Student: The target is the PH domain of human Dok-7: AALVEGQVKLRDGKKWKSRWLVLRKPSPVADCLLMLVYKDKSERIKGLRERSSLTLEDICGLEPGLPYEGLVHTLAIVCLSQAIMLGFDSHEAMCAWDARIRYALG

The starting antibody Fv is: VH: QVQLVQSGAEVKKPGASVKVSCKAFGYSPNFGVNHWVRQAPGQGLEWVGWIDLKKGKTNYAQKFQGRVTMTRDTSISTAYMELSRLRSDDTAVYYCARPAIDNGRSLIWGQGTMVTVSS VL: DIQMTQSPSSVSASVGDRVTIACRASESISNYLNWYQQRPGKAPQLLIYAASNLESGVPSRFSGSGSGTDFTLTINSLQPEDFATYYCQQAYGKVFTFGGGTKLEIK

Folding the sequences together gives this model.
């Protein structure tokens, strides 16, 4: 089951890309997150294969609200070997994702 | 985007210590990881270790255990690597690197610091 | 530690040639494999991330493929600026490891 999902801006290749993201734990005891990437909600609902997937391991922390490349409702997920930047349309969406991810990581 | 600027070249005698600095410029989270990688002349890249900038926790490659100390000063956005009991085979360019926010599992690299160990 | 075996260690080629460089991981690393180009006296520069994604500004003559344990970097129609050393690097584990490098020299 998804921990959180929705249409967000994903920073990729120095561009903001609008994507439907699904974040979930691979198991209830996992200390990592699986991120599934779809073009939009329609692809997700139709059961089409995700466009890509990424495992977020060794998460060091989250940083909400850093102004970055023209957006202010952002969430950085920083891992030992990678960092992911998400952008949101509202403060509320940003806060909801931040809270759900923090809770899942303990 | 983060830009990493390292301290200048150093010449040291065997048995001495060297401390290399790496200052981050631009947007920077209050936390993150700073990796250190070295490259001896004509050879490949070798990971030395990392430091968690917020918590100060470190992880060193086994080869460097007992000789390397990584620290940071978050008030000036600077990470440090100190290598002691230098030997001639420690002659290398030392790079700092951090995860790139734009590219998933890639690194942003500093310009490198040449450390030469000779008598 | 996950060991990365890179081959060949060097290759001599001419402008316009196609060159393929291989990298093998000692255990599955999914697609968490980066390729770097390093010119003499310079820091490594990212070419490809996540096995097959070109970094911004990298010419389309570069491509990457593979997943699991076997990965390749291909350079189509080699240009003079492509003569450099190439490294693969796994970003799967807690300890980063690099391939031994492939030096691409002009014939």
């Amino acid at each position: 089951a998804a921990l959180v999902e929705g249409q967000v801006k994903l920073r990729d290749g120095k561009k903001w890309k609008s994507r439907w993201l699904v974040l979930r734990k691979p198991s209830p005891v996992a200390d990592c997150l699986l991120m599934l990437v779809y073009k939009d909600k329609s692809e997700r609902i139709k059961g089409l294969r995700e466009r890509s997937s990424l495992t977020l391991e060794d998460i060091c922390g989250l940083e909400p609200g850093l102004p970055y490349e023209g957006l202010v409702h952002t969430l950085a997920i920083v891992c030992l070997s990678q960092a992911i930047m998400l952008g949101f349309d509202s403060h509320e969406a940003m806060c909801a994702w931040d809270a759900r991810i923090r809770y899942a990581l303990g | 985007q983060v830009q990493l600027v390292q301290s200048g070249a150093e010449v040291k005698k065997p048995g001495a210590s060297v401390k290399v600095s790496c200052k981050a410029f631009g947007y920077s989270p209050n936390f993150g990881v700073n990796h250190w990688v070295r490259q001896a002349p004509g050879q490949g890249l070798e990971w030395v270790g990392w430091i968690d900038l917020k918590k100060g926790k470190t992880n060193y490659a086994q080869k460097f255990q007992g000789r390397v100390t990584m620290t940071r000063d978050t008030s000036i956005s600077t990470a440090y690597m100190e290598l002691s009991r230098l030997r001639s085979d420690d002659t290398a360019v030392y790079y700092c690197a951090r995860p790139a926010i734009d590219n998933g599992r890639s690194l942003i690299w500093g310009q490198g610091t040449m450390v030469t160990v000779s008598s | 530690d996950i060991q990365m075996t890179q081959s060949p260690s060097s290759v001599s080629a001419s402008v316009g040639d196609r060159v393929t460089i291989a990298c093998r991981a000692s255990e599955s690393i999914s697609n968490y494999l980066n390729w770097y180009q390093q010119r003499p006296g310079k820091a490594p520069q990212l070419l490809i991330y996540a096995a097959s994604n070109l970094e911004s500004g990298v010419p389309s003559r570069f491509s990457g493929s593979g997943s699991g344990t076997d990965f390749t970097l291909t350079i189509n129609s080699l240009q003079p600026e492509d003569f450099a050393t190439y490294y693969c690097q796994q970003a799967y584990g807690k300890v980063f490891t690099f391939g031994g490098g492939t030096k691409l020299e002009i014939k």

Where do they meet?

Tutor: All the structures and binding outcomes here come from computation, not measurement. Numbering runs sequentially along each chain; HC and LC mark the antibody's heavy and light chains, and unmarked residues are Dok-7's.

The site spans strands and adjoining loops. HC Phe31 lies against Val78, and HC Val33, HC Trp50 and LC Lys94 surround Leu80. Nearby are Leu66, Tyr68, Met85 and a charged stretch from Arg11 to Lys14.

Student: What does the first round, HC Ile101Leu, do?

Tutor: Predicted affinity rises. In CDR-H3, isoleucine touches Met85; leucine keeps that contact and reaches Tyr68, while HC Phe31 picks up Ala76. Branching farther from the backbone probably fits this hydrophobic patch better. This design becomes the incumbent, the one that new swaps build on and are compared with.

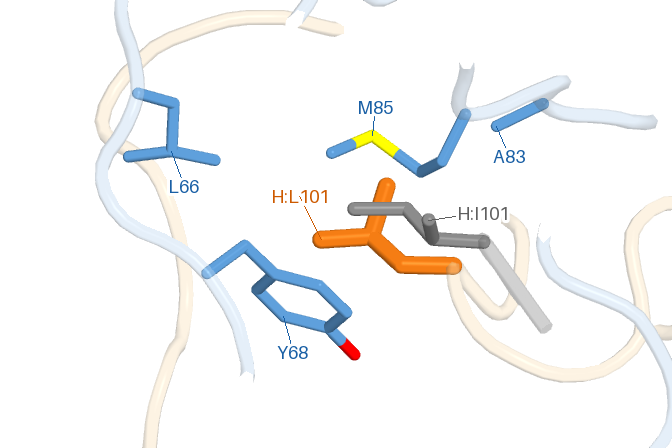
HC Ile101Leu, with the old side chain gray, the new one orange, and target residues Leu66, Tyr68, Ala83 and Met85 blue. The close-ups each come from a single predicted structure, whose polar contacts are dashed; only those that persist from model to model count as bonds in the text.

Student: And HC Lys55Met?

Tutor: Predicted binding is about the same. Neither side chain at this CDR-H2 position holds a contact with the target, so the incumbent stays.

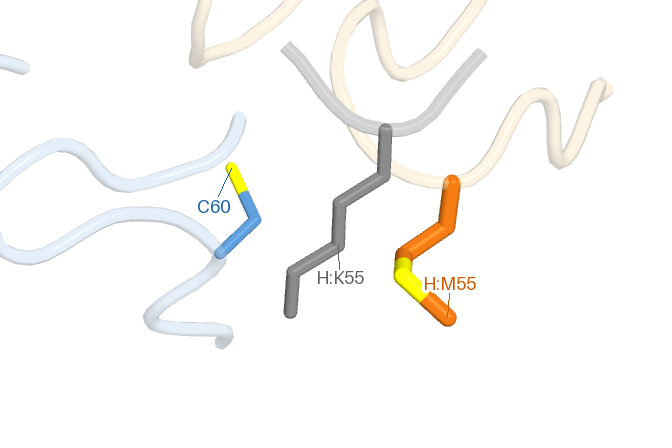
HC Lys55Met with the target's Cys60.

Student: What about HC Ala100Ser?

Tutor: It is expected to help, and it is kept. Serine adds a hydroxyl to CDR-H3, but like alanine it only grazes Ala83, so the contacts leave the gain unexplained.

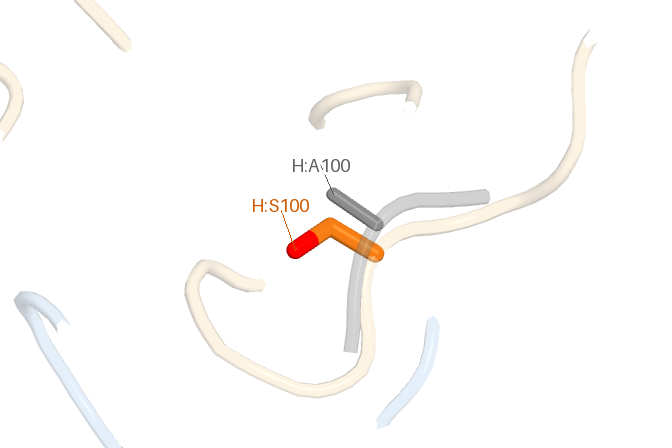
HC Ala100Ser, with no target residue near enough to draw.

Student: How does HC Asp102Ser fare?

Tutor: It is predicted to weaken binding. This CDR-H3 aspartate forms a salt bridge with Arg11, hydrogen-bonds to Tyr68 and rests against Lys14. Serine keeps only the backbone hydrogen bond to Gly13, presumably lacking the charge and reach for the rest. A new backbone bond from HC Gly104 to Ala83 apparently cannot compensate, and aspartate stays.

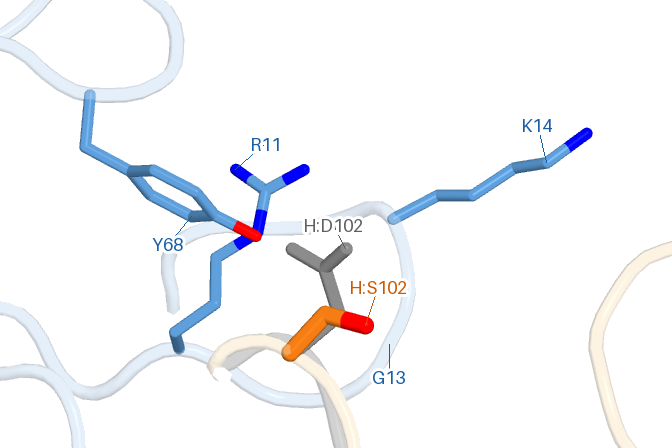
HC Asp102Ser with the target's Arg11, Gly13, Lys14 and Tyr68.

Student: What happens with LC Tyr49His?

Tutor: Predicted affinity holds about level. The framework tyrosine hydrogen-bonds to the Gly13 backbone, whereas histidine makes no lasting contact. Elsewhere, HC Phe31 gains Gly61 and Leu62, and LC Lys94 stops packing against Asp58. These changes may offset each other; the incumbent stands.

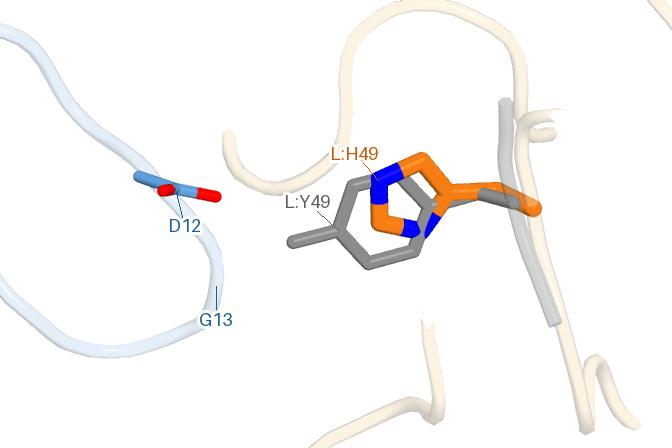
LC Tyr49His with the target's Asp12 and Gly13.

Student: And HC Asp102Tyr?

Tutor: That is a far poorer predicted binder, and it is dropped. The complex cannot be placed reliably, so the new contacts are unknown. A bulky neutral ring seems ill suited to replace the charge that pairs with Arg11.

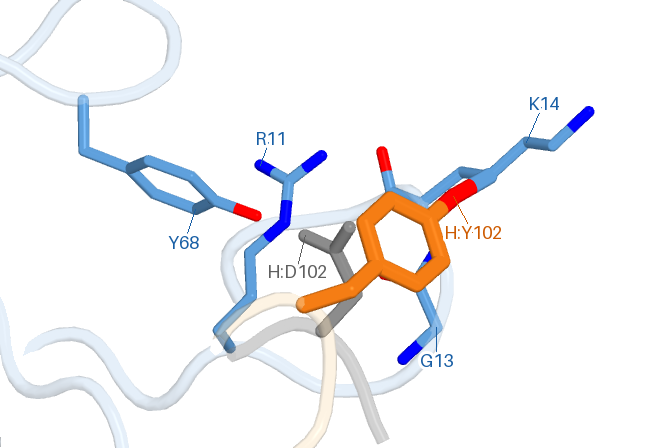
HC Asp102Tyr with the target's Arg11, Gly13, Lys14 and Tyr68.

Student: What about HC Ser100Val + LC Tyr32Ile?

Tutor: Predicted affinity falls sharply, so neither is kept. Valine, like serine, only brushes Ala83. In CDR-L1, isoleucine loses the tyrosine's contact with Leu54, while LC Lys94 loses its Asp58 salt bridge and its packing against Leu80. A loosened light chain may be the cause, but neither swap can be blamed alone.

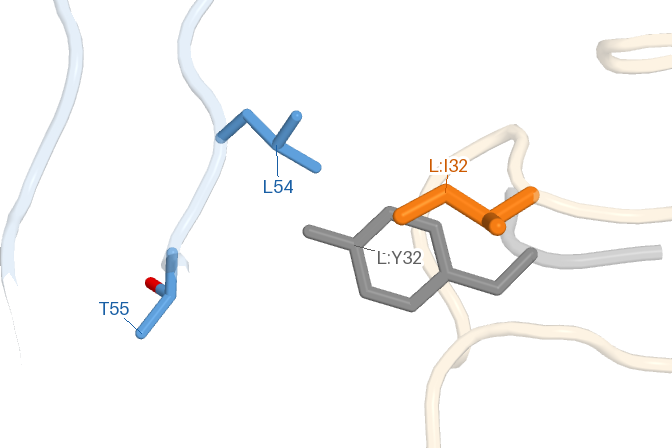
LC Tyr32Ile with the target's Leu54 and Thr55.

Student: How does HC Asn103Asp do?

Tutor: It is predicted to strengthen binding and joins the incumbent. Asparagine hydrogen-bonds from CDR-H3 to the Gly13 backbone, whereas aspartate merely skims Gly13 and Lys14, so the local contacts don't explain it. The negative charge may suit nearby Lys14, and HC Lys54 also gains contact with Glu63.

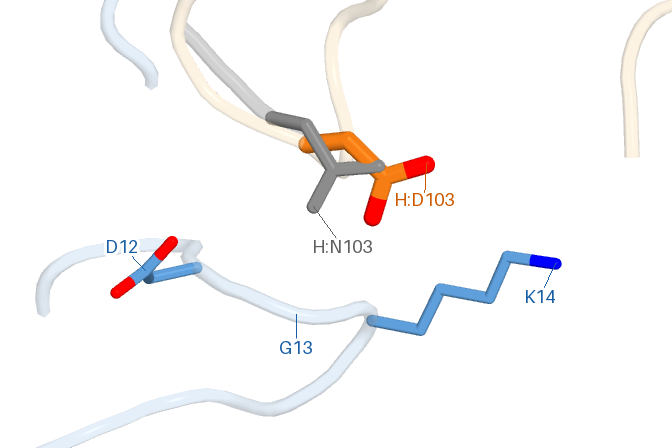
HC Asn103Asp with the target's Asp12, Gly13 and Lys14.

Student: And HC Asp102Thr + HC Gly104Arg?

Tutor: The pair is expected to hurt badly and is discarded. No dependable bound arrangement emerges. Threonine cannot form the Arg11 salt bridge, and arginine may crowd the spot where glycine grazes Gln82 and Ala83, but their effects cannot be separated.

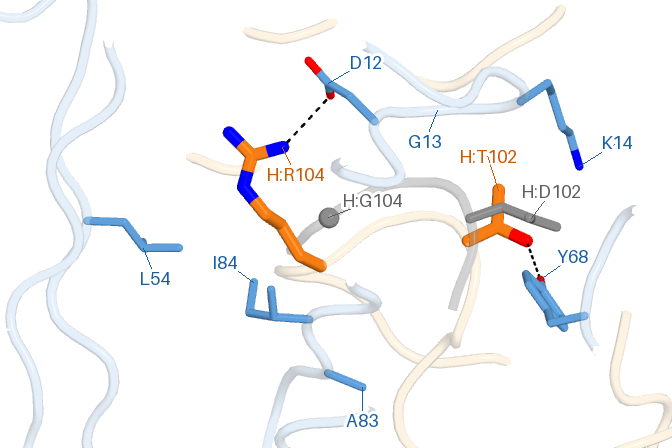
HC Asp102Thr + HC Gly104Arg with target residues including Gly13, Lys14, Tyr68 and Ala83.

Student: What comes of HC Gly32Glu + HC Arg105Ser?

Tutor: Predicted affinity is much lower, and the incumbent stays. In CDR-H1, glutamate just brushes Val78, as glycine does. In CDR-H3, serine trades arginine's packing against Gln82 for a hydrogen bond. Meanwhile HC Phe31 loses Glu63, Leu66 and Ala76. Replacing the flexible glycine next door might displace that ring, though either swap could be responsible.

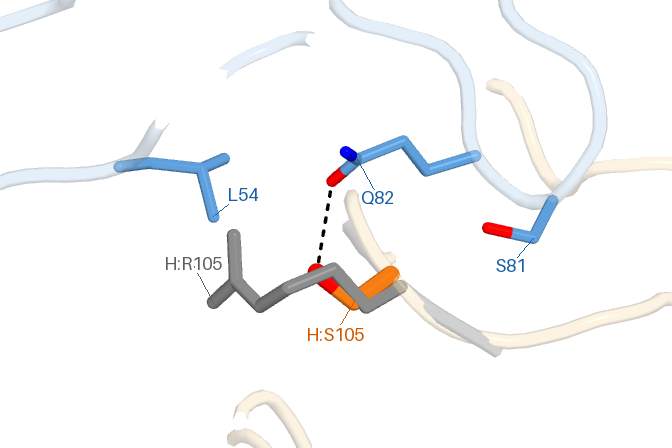
HC Arg105Ser with the target's Leu54, Ser81 and Gln82.

Student: And the round with HC Tyr27Ile + HC Asp103Gln?

Tutor: It gives a poorer predicted binder and is set aside. Isoleucine in CDR-H1 still meets Leu66 and Tyr68, and glutamine still skims Gly13 and Lys14. However, HC Phe31 loses Leu66, and HC Lys54 loses Glu63. The missing ring, the missing charge or both could matter.

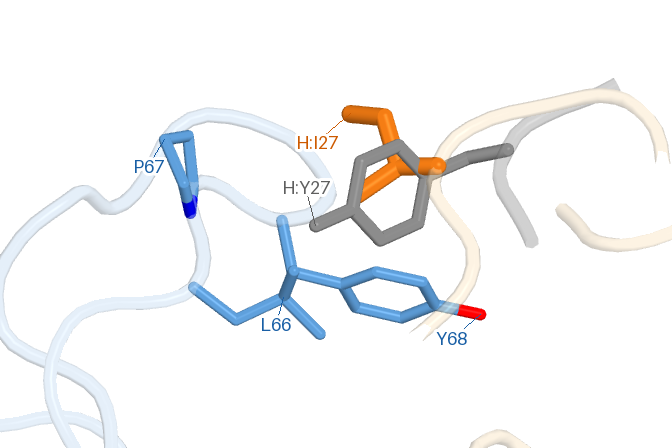
HC Tyr27Ile with the target's Leu66, Pro67 and Tyr68.

Student: What about HC Pro29Ser + HC Leu107Phe?

Tutor: Predicted affinity is higher, and both carry forward. Neither proline nor serine engages the target from that CDR-H1 position. In CDR-H3, phenylalanine reaches Ser81, where leucine has no stable contact. LC Phe96 also gains Leu80, though HC Lys54 leaves Glu63. The larger ring plausibly fills a gap, but its contribution isn't isolated.

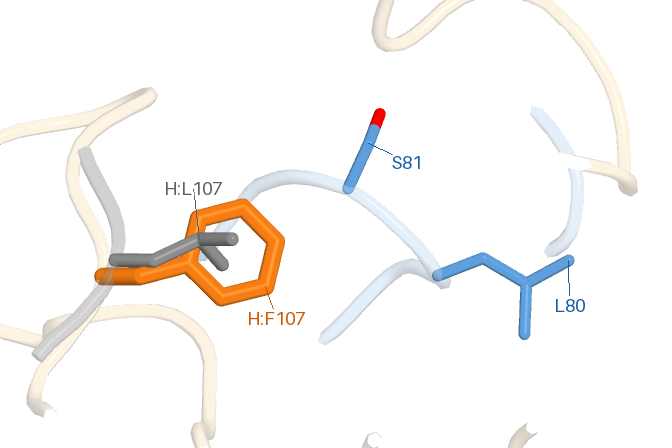
HC Leu107Phe with the target's Leu80 and Ser81.

Student: How does LC Ala91Ser fare?

Tutor: Predicted binding is essentially unchanged, so alanine stays. It only grazes Ser81 from CDR-L3, and serine's hydroxyl finds no steady partner on the target.

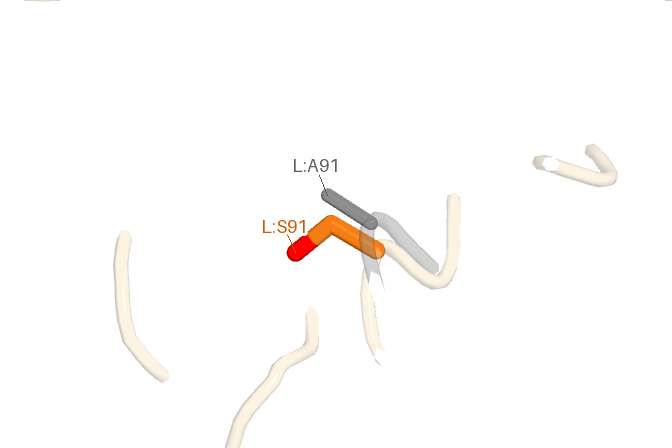
LC Ala91Ser, with the old binder laid onto the new pose and no target residue near enough to draw.

Student: And HC His35Tyr?

Tutor: It is predicted to weaken binding greatly and is not kept. Tyrosine preserves this CDR-H1 histidine's hydrogen bond to the Leu80 backbone and even adds packing there, but LC Phe96 loses Ser81. Perhaps the larger ring crowds its neighbours; the contacts hardly explain so large a drop.

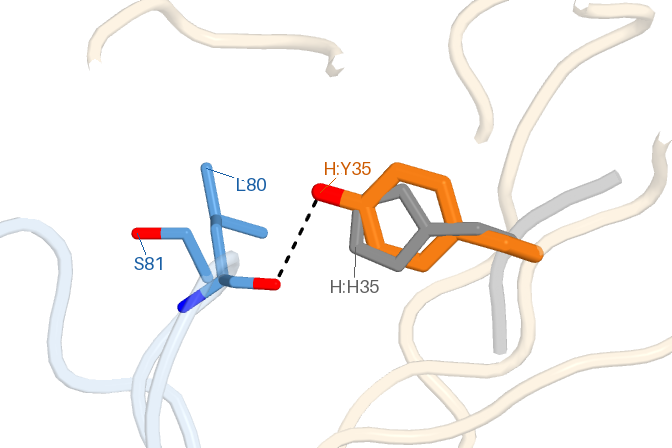
HC His35Tyr with the target's Leu80 and Ser81.

Student: What does HC Asp102Trp do?

Tutor: Predicted affinity falls steeply, and aspartate remains. Tryptophan lies against Tyr68, with a backbone hydrogen bond to it, but gives up Arg11, Gly13 and Lys14. HC Leu101 also loses Tyr68 and Met85, and HC Phe31 loses Ala76. Bulk seems to compound the loss of charge.

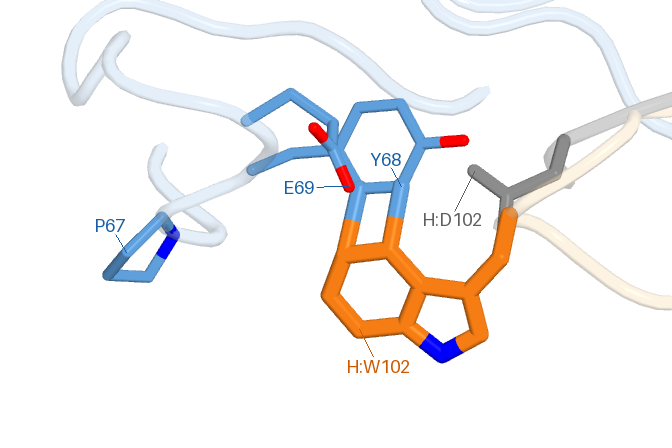
HC Asp102Trp, with the old binder laid onto the new pose, beside the target's Pro67, Tyr68 and Glu69.

Student: Which design is best overall?

Tutor: The one carrying HC Pro29Ser + HC Ala100Ser + HC Ile101Leu + HC Asn103Asp + HC Leu107Phe. It is a far better predicted binder than the start, with a confidently modelled interface. Its sequence is: VH: QVQLVQSGAEVKKPGASVKVSCKAFGYSSNFGVNHWVRQAPGQGLEWVGWIDLKKGKTNYAQKFQGRVTMTRDTSISTAYMELSRLRSDDTAVYYCARPSLDDGRSFIWGQGTMVTVSS VL: DIQMTQSPSSVSASVGDRVTIACRASESISNYLNWYQQRPGKAPQLLIYAASNLESGVPSRFSGSGSGTDFTLTINSLQPEDFATYYCQQAYGKVFTFGGGTKLEIK

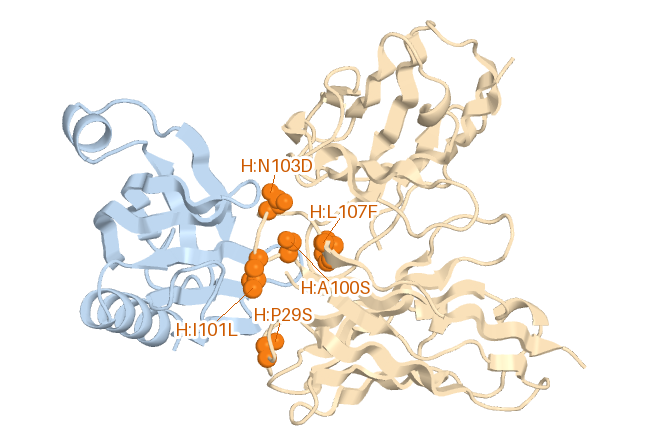
The whole final complex, with the target pale blue, the binder pale orange and side chains that differ from the start as orange spheres.

Student: So what does this target want from a binder?

Tutor: The predictions most clearly favor HC Asp102, a short acidic side chain linking Arg11 and Tyr68. Around it they favor HC Leu101 against Tyr68 and Met85, HC Ser100 for unclear reasons, and HC Asp103, which in the final model bonds to the Gly13 backbone despite the like charge of nearby Asp12.

Aromatic and hydrophobic side chains carry much of the remaining modelled interface. HC Tyr27 and HC Phe31 cover Leu66, while HC Val33, HC Trp50, LC Phe96 and HC Phe107, favored together with HC Ser29, enclose Leu80 and Ser81. HC His35 adds its hydrogen bond and LC Lys94 its salt bridge to Asp58.

The predictions argue against replacing HC Asp102, especially with a ring, and against tyrosine in place of HC His35. Less certainly, since those swaps come in pairs, they favor keeping HC Gly32 and HC Gly104 small and retaining HC Tyr27, HC Arg105 and LC Tyr32.